# Reading a nanobody interface on ribosomal protein L7ae

An isoleucine stood out from a helix of the target, the 50S ribosomal protein L7ae from Bacillota, offering a greasy knob for a nanobody to surround. Beside the helix ran a strand with backbone groups free for hydrogen bonding.

Target sequence: MFLEEVKNGAPTVVGVKQTQKALVKETARGVIVAMDASDHITGPVRALCGIHQVPVETVPTMQELGKACGIHVGAAVAAVLETR

Starting nanobody: EVQLVESGGGLVQPGGSLRLSCAASGRNLSTYAMAWYRQAPGKGRELVAGITTDGLTTYADSVKGRFTISRDNAKNTLYLQMNSLRPEDTAVYYCAAIRPFPPGGGGLQQYPIDYWGQGTLVTVSS

This is the structural model for those sequences.
Amino acid sequence: MFLEEVKNGAPTVVGVKQTQKALVKETARGVIVAMDASDHITGPVRALCGIHQVPVETVPTMQELGKACGIHVGAAVAAVLETR
Amino acid sequence: EVQLVESGGGLVQPGGSLRLSCAASGRNLSTYAMAWYRQAPGKGRELVAGITTDGLTTYADSVKGRFTISRDNAKNTLYLQMNSLRPEDTAVYYCAAIRPFPPGGGGLQQYPIDYWGQGTLVTVSS
Repeated sequence: MFLEEVKNGAPTVVGVKQTQKALVKETARGVIVAMDASDHITGPVRALCGIHQVPVETVPTMQELGKACGIHVGAAVAAVLETR
Repeated sequence: EVQLVESGGGLVQPGGSLRLSCAASGRNLSTYAMAWYRQAPGKGRELVAGITTDGLTTYADSVKGRFTISRDNAKNTLYLQMNSLRPEDTAVYYCAAIRPFPPGGGGLQQYPIDYWGQGTLVTVSS
């Protein structure tokens, strides 16, 4: 699970812009999306995941995703990066 | 029933241009992300270019600056303008429609391609 990898220090970017950049550069191997985030916010990211065929993991809340990423605010999305 | 039909492929010299079209029928695809993939002989299918429902575009590094993806929602049609073609661009080009990841459900999800076209052959050779 990508969420557990993030908690364990896997290379990660947080937020819509950084996640989109990672997807376009093909450096994302997985994306995590918070289920309580607005579809307006997450929709473009989910579309890029489909286009680039990158797996998506969901988590219940933005608070949980933010905490997993080591930040003090909620996060709508995050990308787990290629290790090589 | 949704059908995607590609056209515009053919034989072209290096440095030349082609415009591919993908006409969709059976459903309005304006709410889908769309993409072009290609498959060279003996190789796997790879992303060429994609466009989201809100117009965000993405390109493979090998085609950036040479290819332009666009869509016309009124005509339910996807386009790929291919300029400065090279022999390594030789492949069958496939149009694809991708449903946004549906809400609900937990755990890891793979994002399937909902619809594929039949492909159109592009050959770049002198």

Numbering ran sequentially along each chain, without an antibody scheme. That isoleucine, target I51, met binder A33, Y37, L47 and I98. The binder's second variable loop, CDR2, lay along the same helix, while its third, CDR3, reached the strand at target V56 to T58.

The structures, and whether an edit strengthened, weakened or maintained binding, were computed rather than measured. Each step was compared with the parent sequence, the best design up to that point.

## 1. L56T and G106R

Binder L56 rested on target L48, and binder G106 grazed target T58. With L56T and G106R, the design scored about level with the parent sequence, which was kept. The arginine formed a salt bridge with target E64, but the threonine only brushed the helix, so the effects may have cancelled.

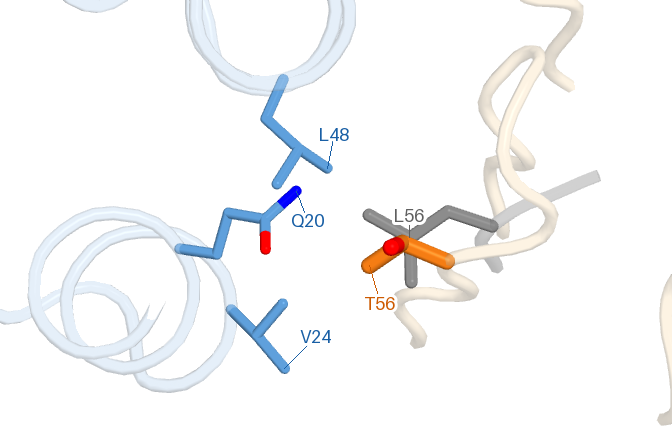
L56T is shown near target Q20, V24 and L48, with the old side chain gray, the new one orange and target residues blue. Only one of the repeated predictions is pictured each time, with dashes for its possible hydrogen bonds; only those that persist from model to model count as bonds in the text.

## 2. Q110K and Y111A

Q110K replaced a glutamine that skimmed target Q53 and P55, while Y111A removed a ring lying on target R46 and G50. Predicted binding hardly moved, and neither edit was retained. The alanine preserved a backbone hydrogen bond to target Q53, and closer packing by the lysine perhaps offset the missing ring.

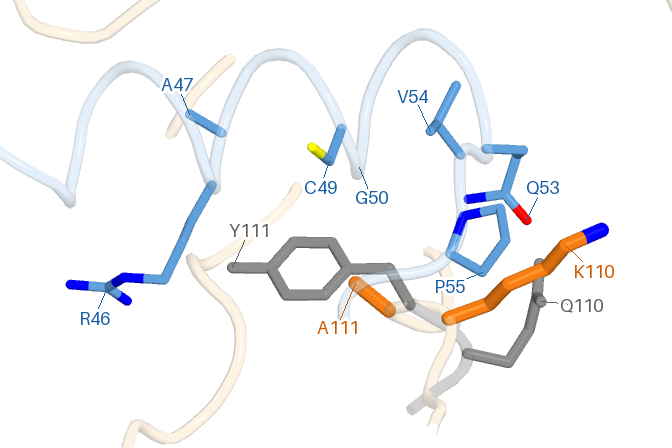
Q110K and Y111A appear with target R46, G50, Q53 and P55.

## 3. Q110R

The same glutamine, loosely touching target Q53 and P55, became arginine. Q110R scored above the parent sequence and was carried forward. The arginine lay against target P55 and hydrogen-bonded to the backbone of target Q53. Its long reach and multiple donors probably suited this loop.

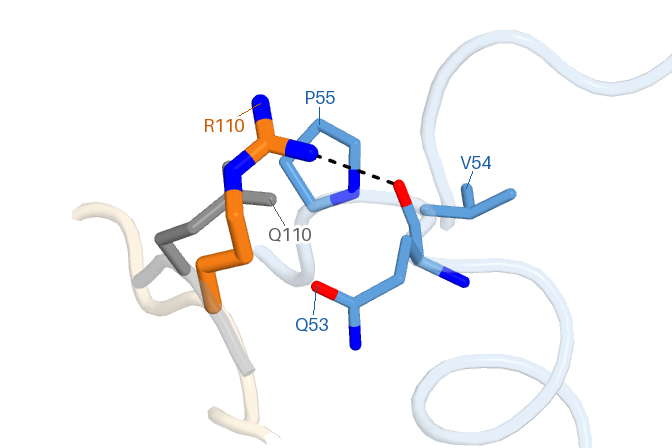
Q110R is drawn beside target Q53, V54 and P55.

## 4. G50I and Y59I

Binder G50 and Y59, both in CDR2, made only glancing contact with target I51 and V24, respectively. Changing both to isoleucine brought a large predicted loss. The complex could not be modelled confidently, leaving no contacts to interpret, though a branched side chain replacing glycine might have crowded target I51.

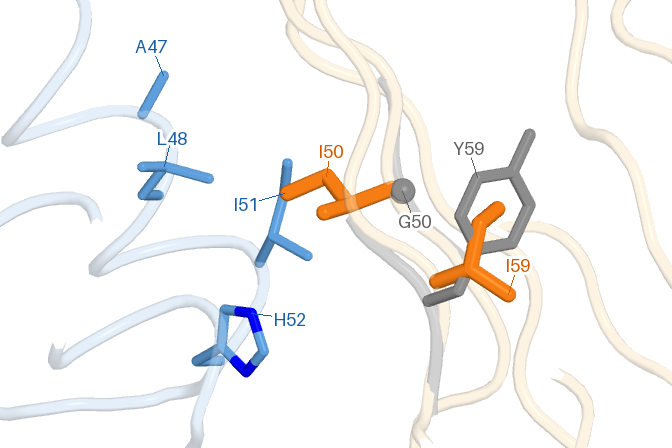
G50I and Y59I are laid onto the parent sequence's pose near target A47, L48, I51 and H52.

## 5. D54L and Q109R

Binder D54 sat against target P44, and binder Q109 shared a backbone hydrogen bond with target V56. Together, D54L and Q109R were expected to help, and both joined the parent sequence. The backbone bond persisted, while the leucine scarcely reached target P44. These contacts did not explain the gain, although binder P102 also settled against target R46.

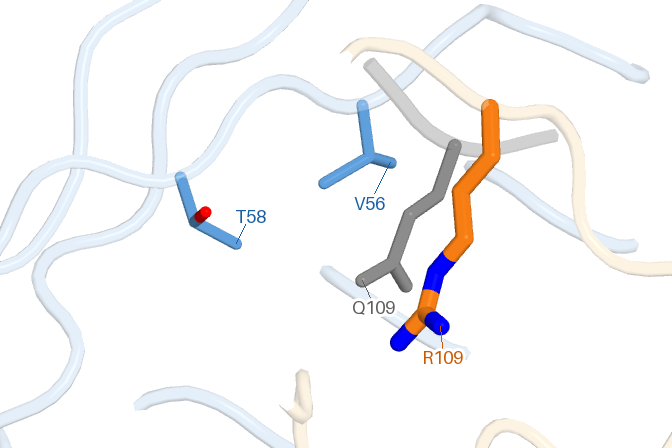
Q109R is shown with target V56 and T58.

## 6. P100R

In CDR3, binder P100 contacted target R46 and A47, with a backbone hydrogen bond to the former. P100R made the design far less likely to bind, by the model. The arginine gained a salt bridge with target D39 but approached the positive target R46. Repulsion, or losing proline's rigidity, may have outweighed the new pairing.

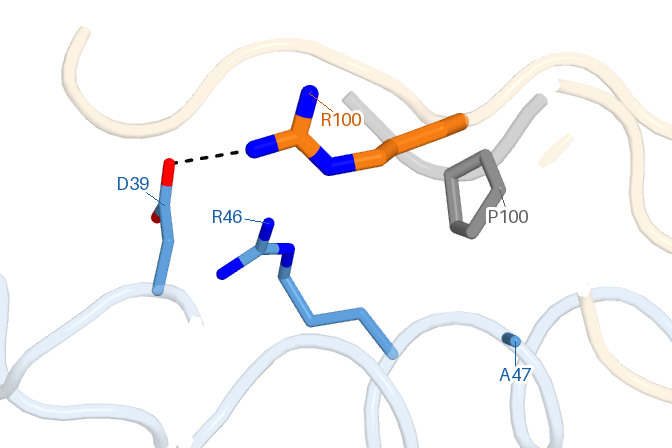
P100R appears among target D39, R46 and A47.

## 7. G105F and L108T

G105F added a ring where glycine had brushed target M35 and T58. L108T shortened a side chain touching target F2, P55, V56 and E57. The result was a predicted gain, and both edits were kept. The phenylalanine covered target V56 and T58, the threonine still met target F2 and E57, and binder F101 picked up target D39 and G43. Added aromatic packing was a plausible cause, but neither edit was tested alone.

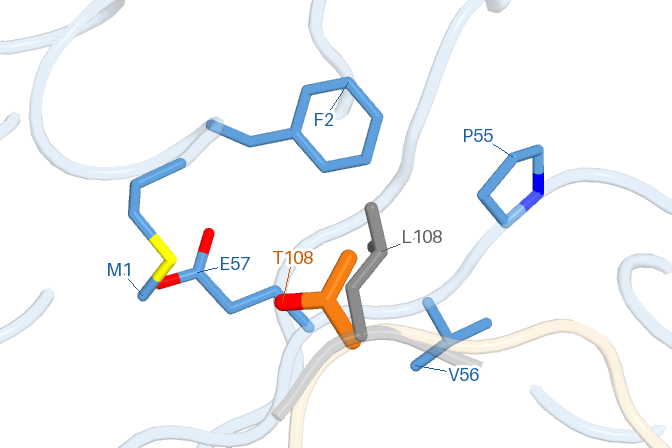
L108T is drawn against target F2, P55, V56 and E57.

## 8. A33F and R109I

Binder A33, in CDR1, nestled against target A47 and I51, while binder R109 paired through its backbone with target V56. The variant carrying A33F and R109I scored far below the parent sequence. Both positions kept their partners, but binder A35 lost target I51 and binder T52 lost target L48. The ring may have wedged the helix away, though removing the arginine could also have mattered.

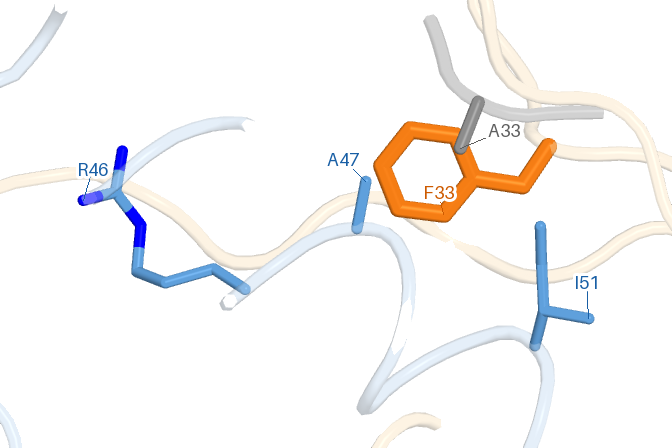
A33F is shown beside target R46, A47 and I51.

## 9. R110K and P112K

Lysines replaced binder R110, which hydrogen-bonded to target Q53, and binder P112, which had no consistent target partner. This pair was expected to hurt. Binder K110 touched target Q53 and P55 without the hydrogen bond, and binder K112 found no lasting contact. Either the missing bond or a loop loosened by losing proline could have been responsible.

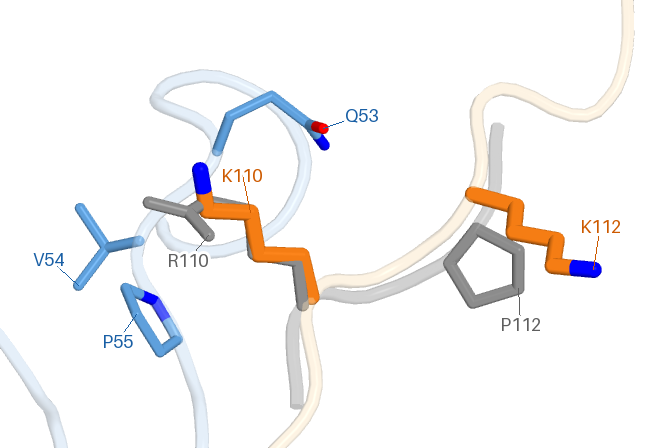
R110K and P112K appear with target Q53, V54 and P55.

## 10. F101Y and G106Q

F101Y added a hydroxyl to a ring resting on target D39, G43 and R46, and G106Q enlarged a residue that grazed target T58. A predicted loss followed. The tyrosine made a backbone hydrogen bond to target R46 but gave up the ring packing, while the glutamine stayed peripheral. The polar hydroxyl probably fitted poorly against the helix.

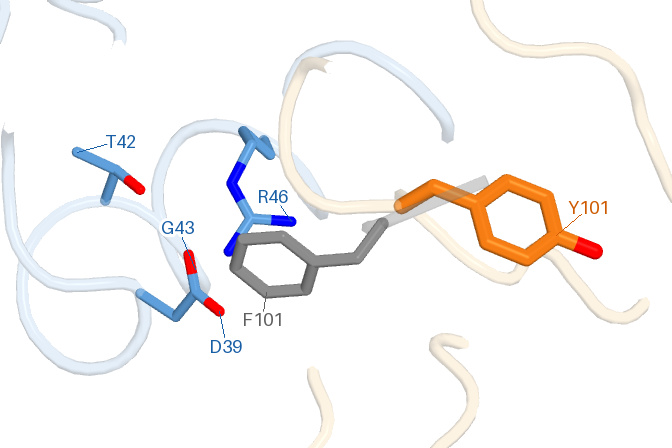
F101Y is drawn near target D39, T42, G43 and R46.

## 11. T52S and P100G

Binder T52 leaned on target A47 and L48, and binder P100 on target A47. Trimming them with T52S and P100G was expected to hurt severely. No reliable bound arrangement emerged, so the cause remained uncertain. Both edits removed nonpolar surface, and glycine may also have made CDR3 too flexible.

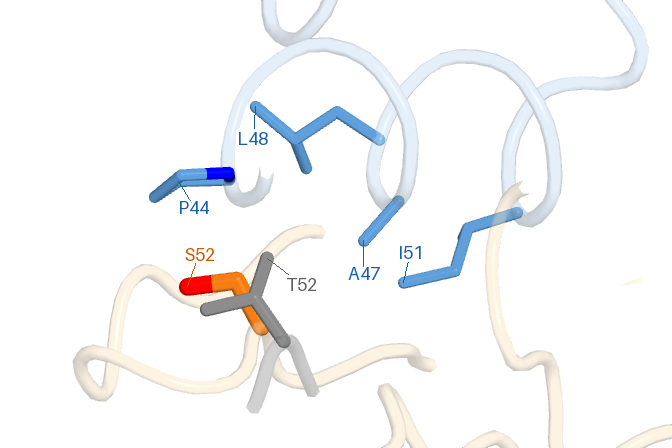
T52S is shown with target P44, A47, L48 and I51.

## 12. G106H and Y111A

Binder G106 lightly touched target T58. Binder Y111 by now contacted target R46, C49, G50 and V56 and hydrogen-bonded to that arginine. With G106H and Y111A, the design scored far below the parent sequence. The histidine reached target M35, but the alanine kept only the backbone bond to target Q53. Y111A had been tolerated in step 2, so either the ring mattered more in this parent sequence or the accompanying edits made the difference.

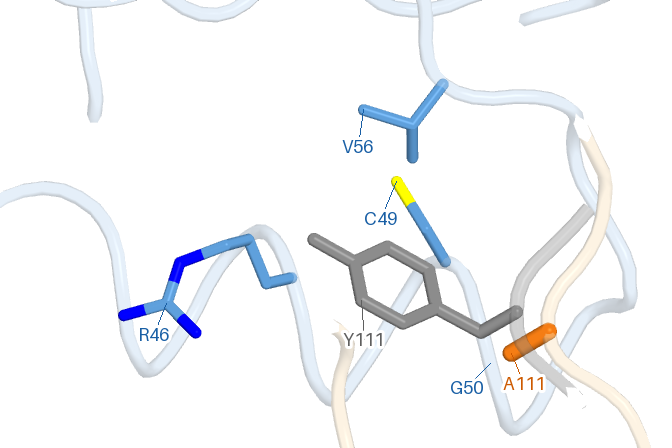
Y111A appears beside target R46, C49, G50 and V56.

## 13. L56Y and T108R

L56Y enlarged a residue lying on target L48, and T108R lengthened one touching target F2 and E57. By the model, binding became much less likely. The tyrosine added target V24, and the arginine retained the threonine's partners without forming a salt bridge. The contacts offered no clear explanation.

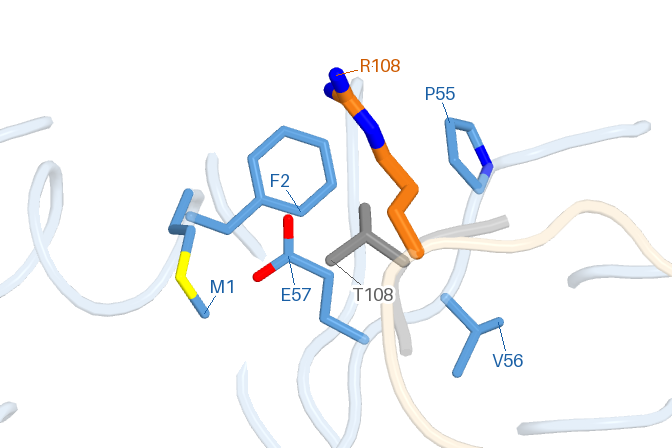
T108R is drawn with target F2, P55, V56 and E57.

## 14. A33L and T53M

Binder A33 faced target A47 and I51, whereas binder T53 made no regular contact. A33L with T53M produced a large predicted loss. The methionine stayed unengaged, and the leucine added target G50, but binder A35 and T52 lost the same helix contacts as in step 8. That repetition suggested limited room at binder position 33.

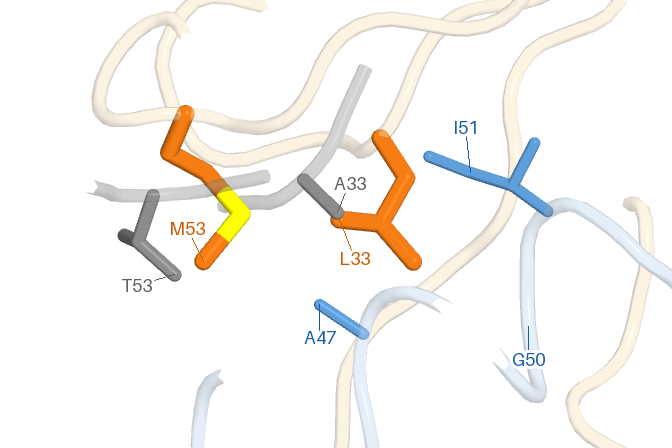
A33L and T53M are shown with target A47, G50 and I51.

## 15. P100R and F101Y

This step combined P100R, at the proline touching target A47, with F101Y, at the ring covering target D39, G43 and R46. It scored far below the parent sequence. The arginine again paired with target D39 close to the like charge of target R46, and the tyrosine again lacked the ring packing. Apparently neither edit relieved the other's difficulty.

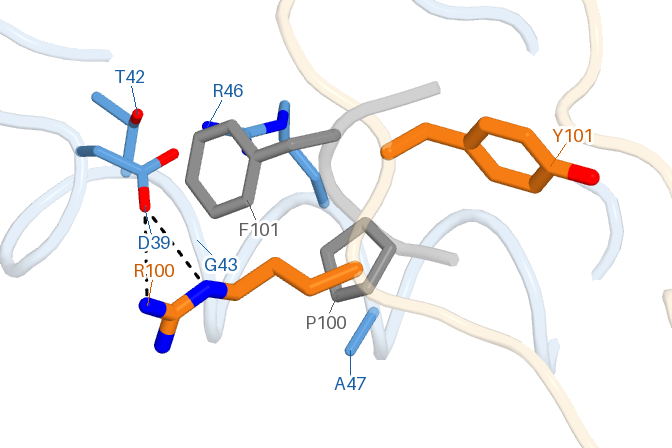
P100R and F101Y appear near target D39, G43, R46 and A47.

## 16. I98Y

Binder I98, near the start of CDR3, pressed against target G50 and I51. On its own, I98Y was expected to hurt greatly. Yet the tyrosine touched target A47, G50 and I51 and hydrogen-bonded to their backbone. Those contacts did not account for the loss, which may have reflected the cost of burying a larger, more polar group.

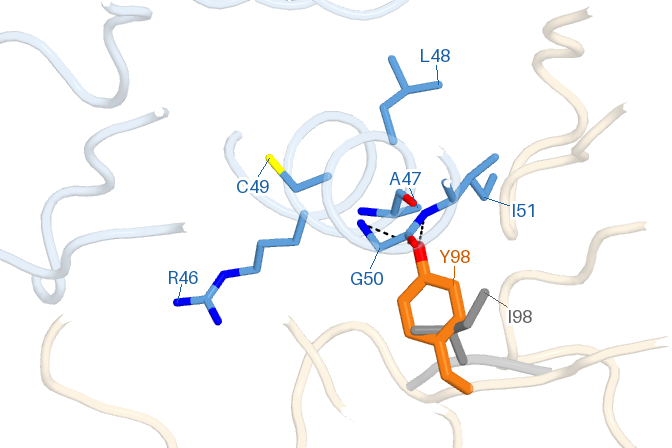
I98Y is drawn along the target helix from R46 to I51.

## 17. A33Y and Y111T

A33Y placed a ring where alanine met target A47 and I51, and Y111T removed the ring spanning target R46, C49, G50 and V56. The predicted loss was large. The threonine held only target G50 and the backbone bond to target Q53, while binder A35 and T52 again lost helix contacts. Crowding at one position and lost packing at the other may both have contributed.

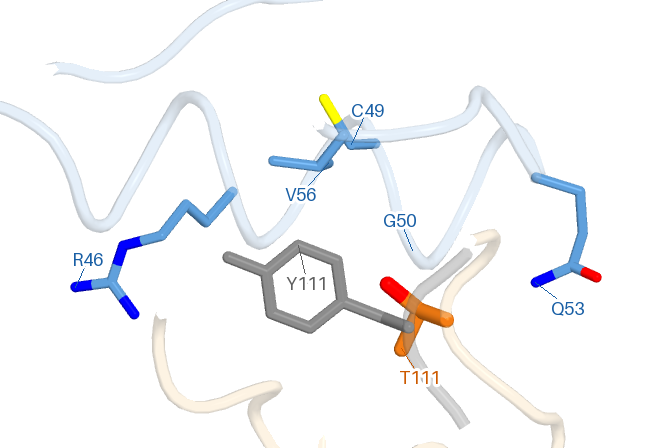
Y111T is shown among target R46, C49, G50, Q53 and V56.

## 18. G106A and T108S

G106A added a methyl group to the glycine skimming target T58, and T108S took one from the threonine touching target F2 and E57. Predicted binding was essentially unchanged, so the parent sequence stayed. The alanine remained marginal and the serine kept only target E57, suggesting that the contact with target F2 counted for little.

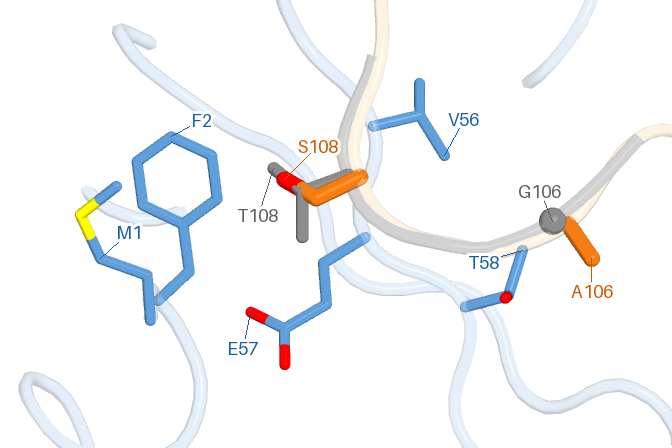
T108S and G106A appear with target F2, E57 and T58.

## What the target asked of a binder

The best design came from step 7 and carried D54L, G105F, L108T, Q109R and Q110R. It scored far above the starting nanobody, with a confidently predicted interface.

Final sequence: EVQLVESGGGLVQPGGSLRLSCAASGRNLSTYAMAWYRQAPGKGRELVAGITTLGLTTYADSVKGRFTISRDNAKNTLYLQMNSLRPEDTAVYYCAAIRPFPPGFGGTRRYPIDYWGQGTLVTVSS

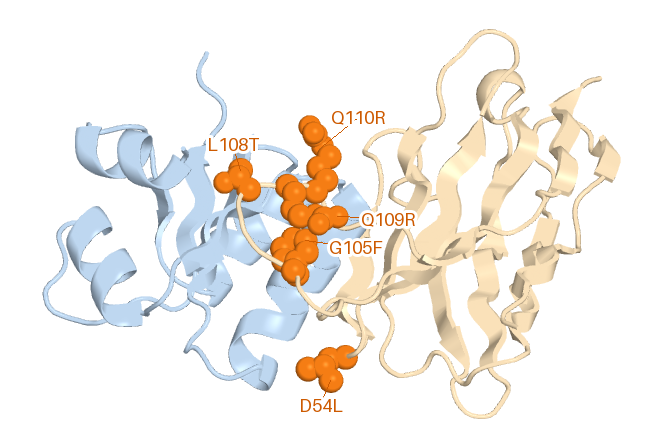
The whole complex is shown with the target pale blue, the binder pale orange and side chains differing from the start as orange spheres.

Around target A47 to H52, the predictions favored a close, largely nonpolar fit: alanines at binder 33 and 35, isoleucine at 98 and threonine at 52. Binder Y37, L47 and T58 completed that surface but were never varied. Near target R46, they favored binder P100, the unsubstituted ring of binder F101 and, in the later designs, binder Y111.

Along the target strand, the favored design paired its backbone through binder G107 and R109, with phenylalanine at binder 105 and a small polar residue at 108. Arginine at binder 110, donating a hydrogen bond to target Q53, gave the only predicted gain traced to a single edit.

The predictions argued against arginine at binder 100 and tyrosine at 98. Less directly, since those edits came in pairs, they disfavored bulk at binder 33 and 50 and a hydroxyl on the ring at 101. Overall, they favored preserving the snug fit on the helix over adding salt bridges or hydrogen bonds at its expense.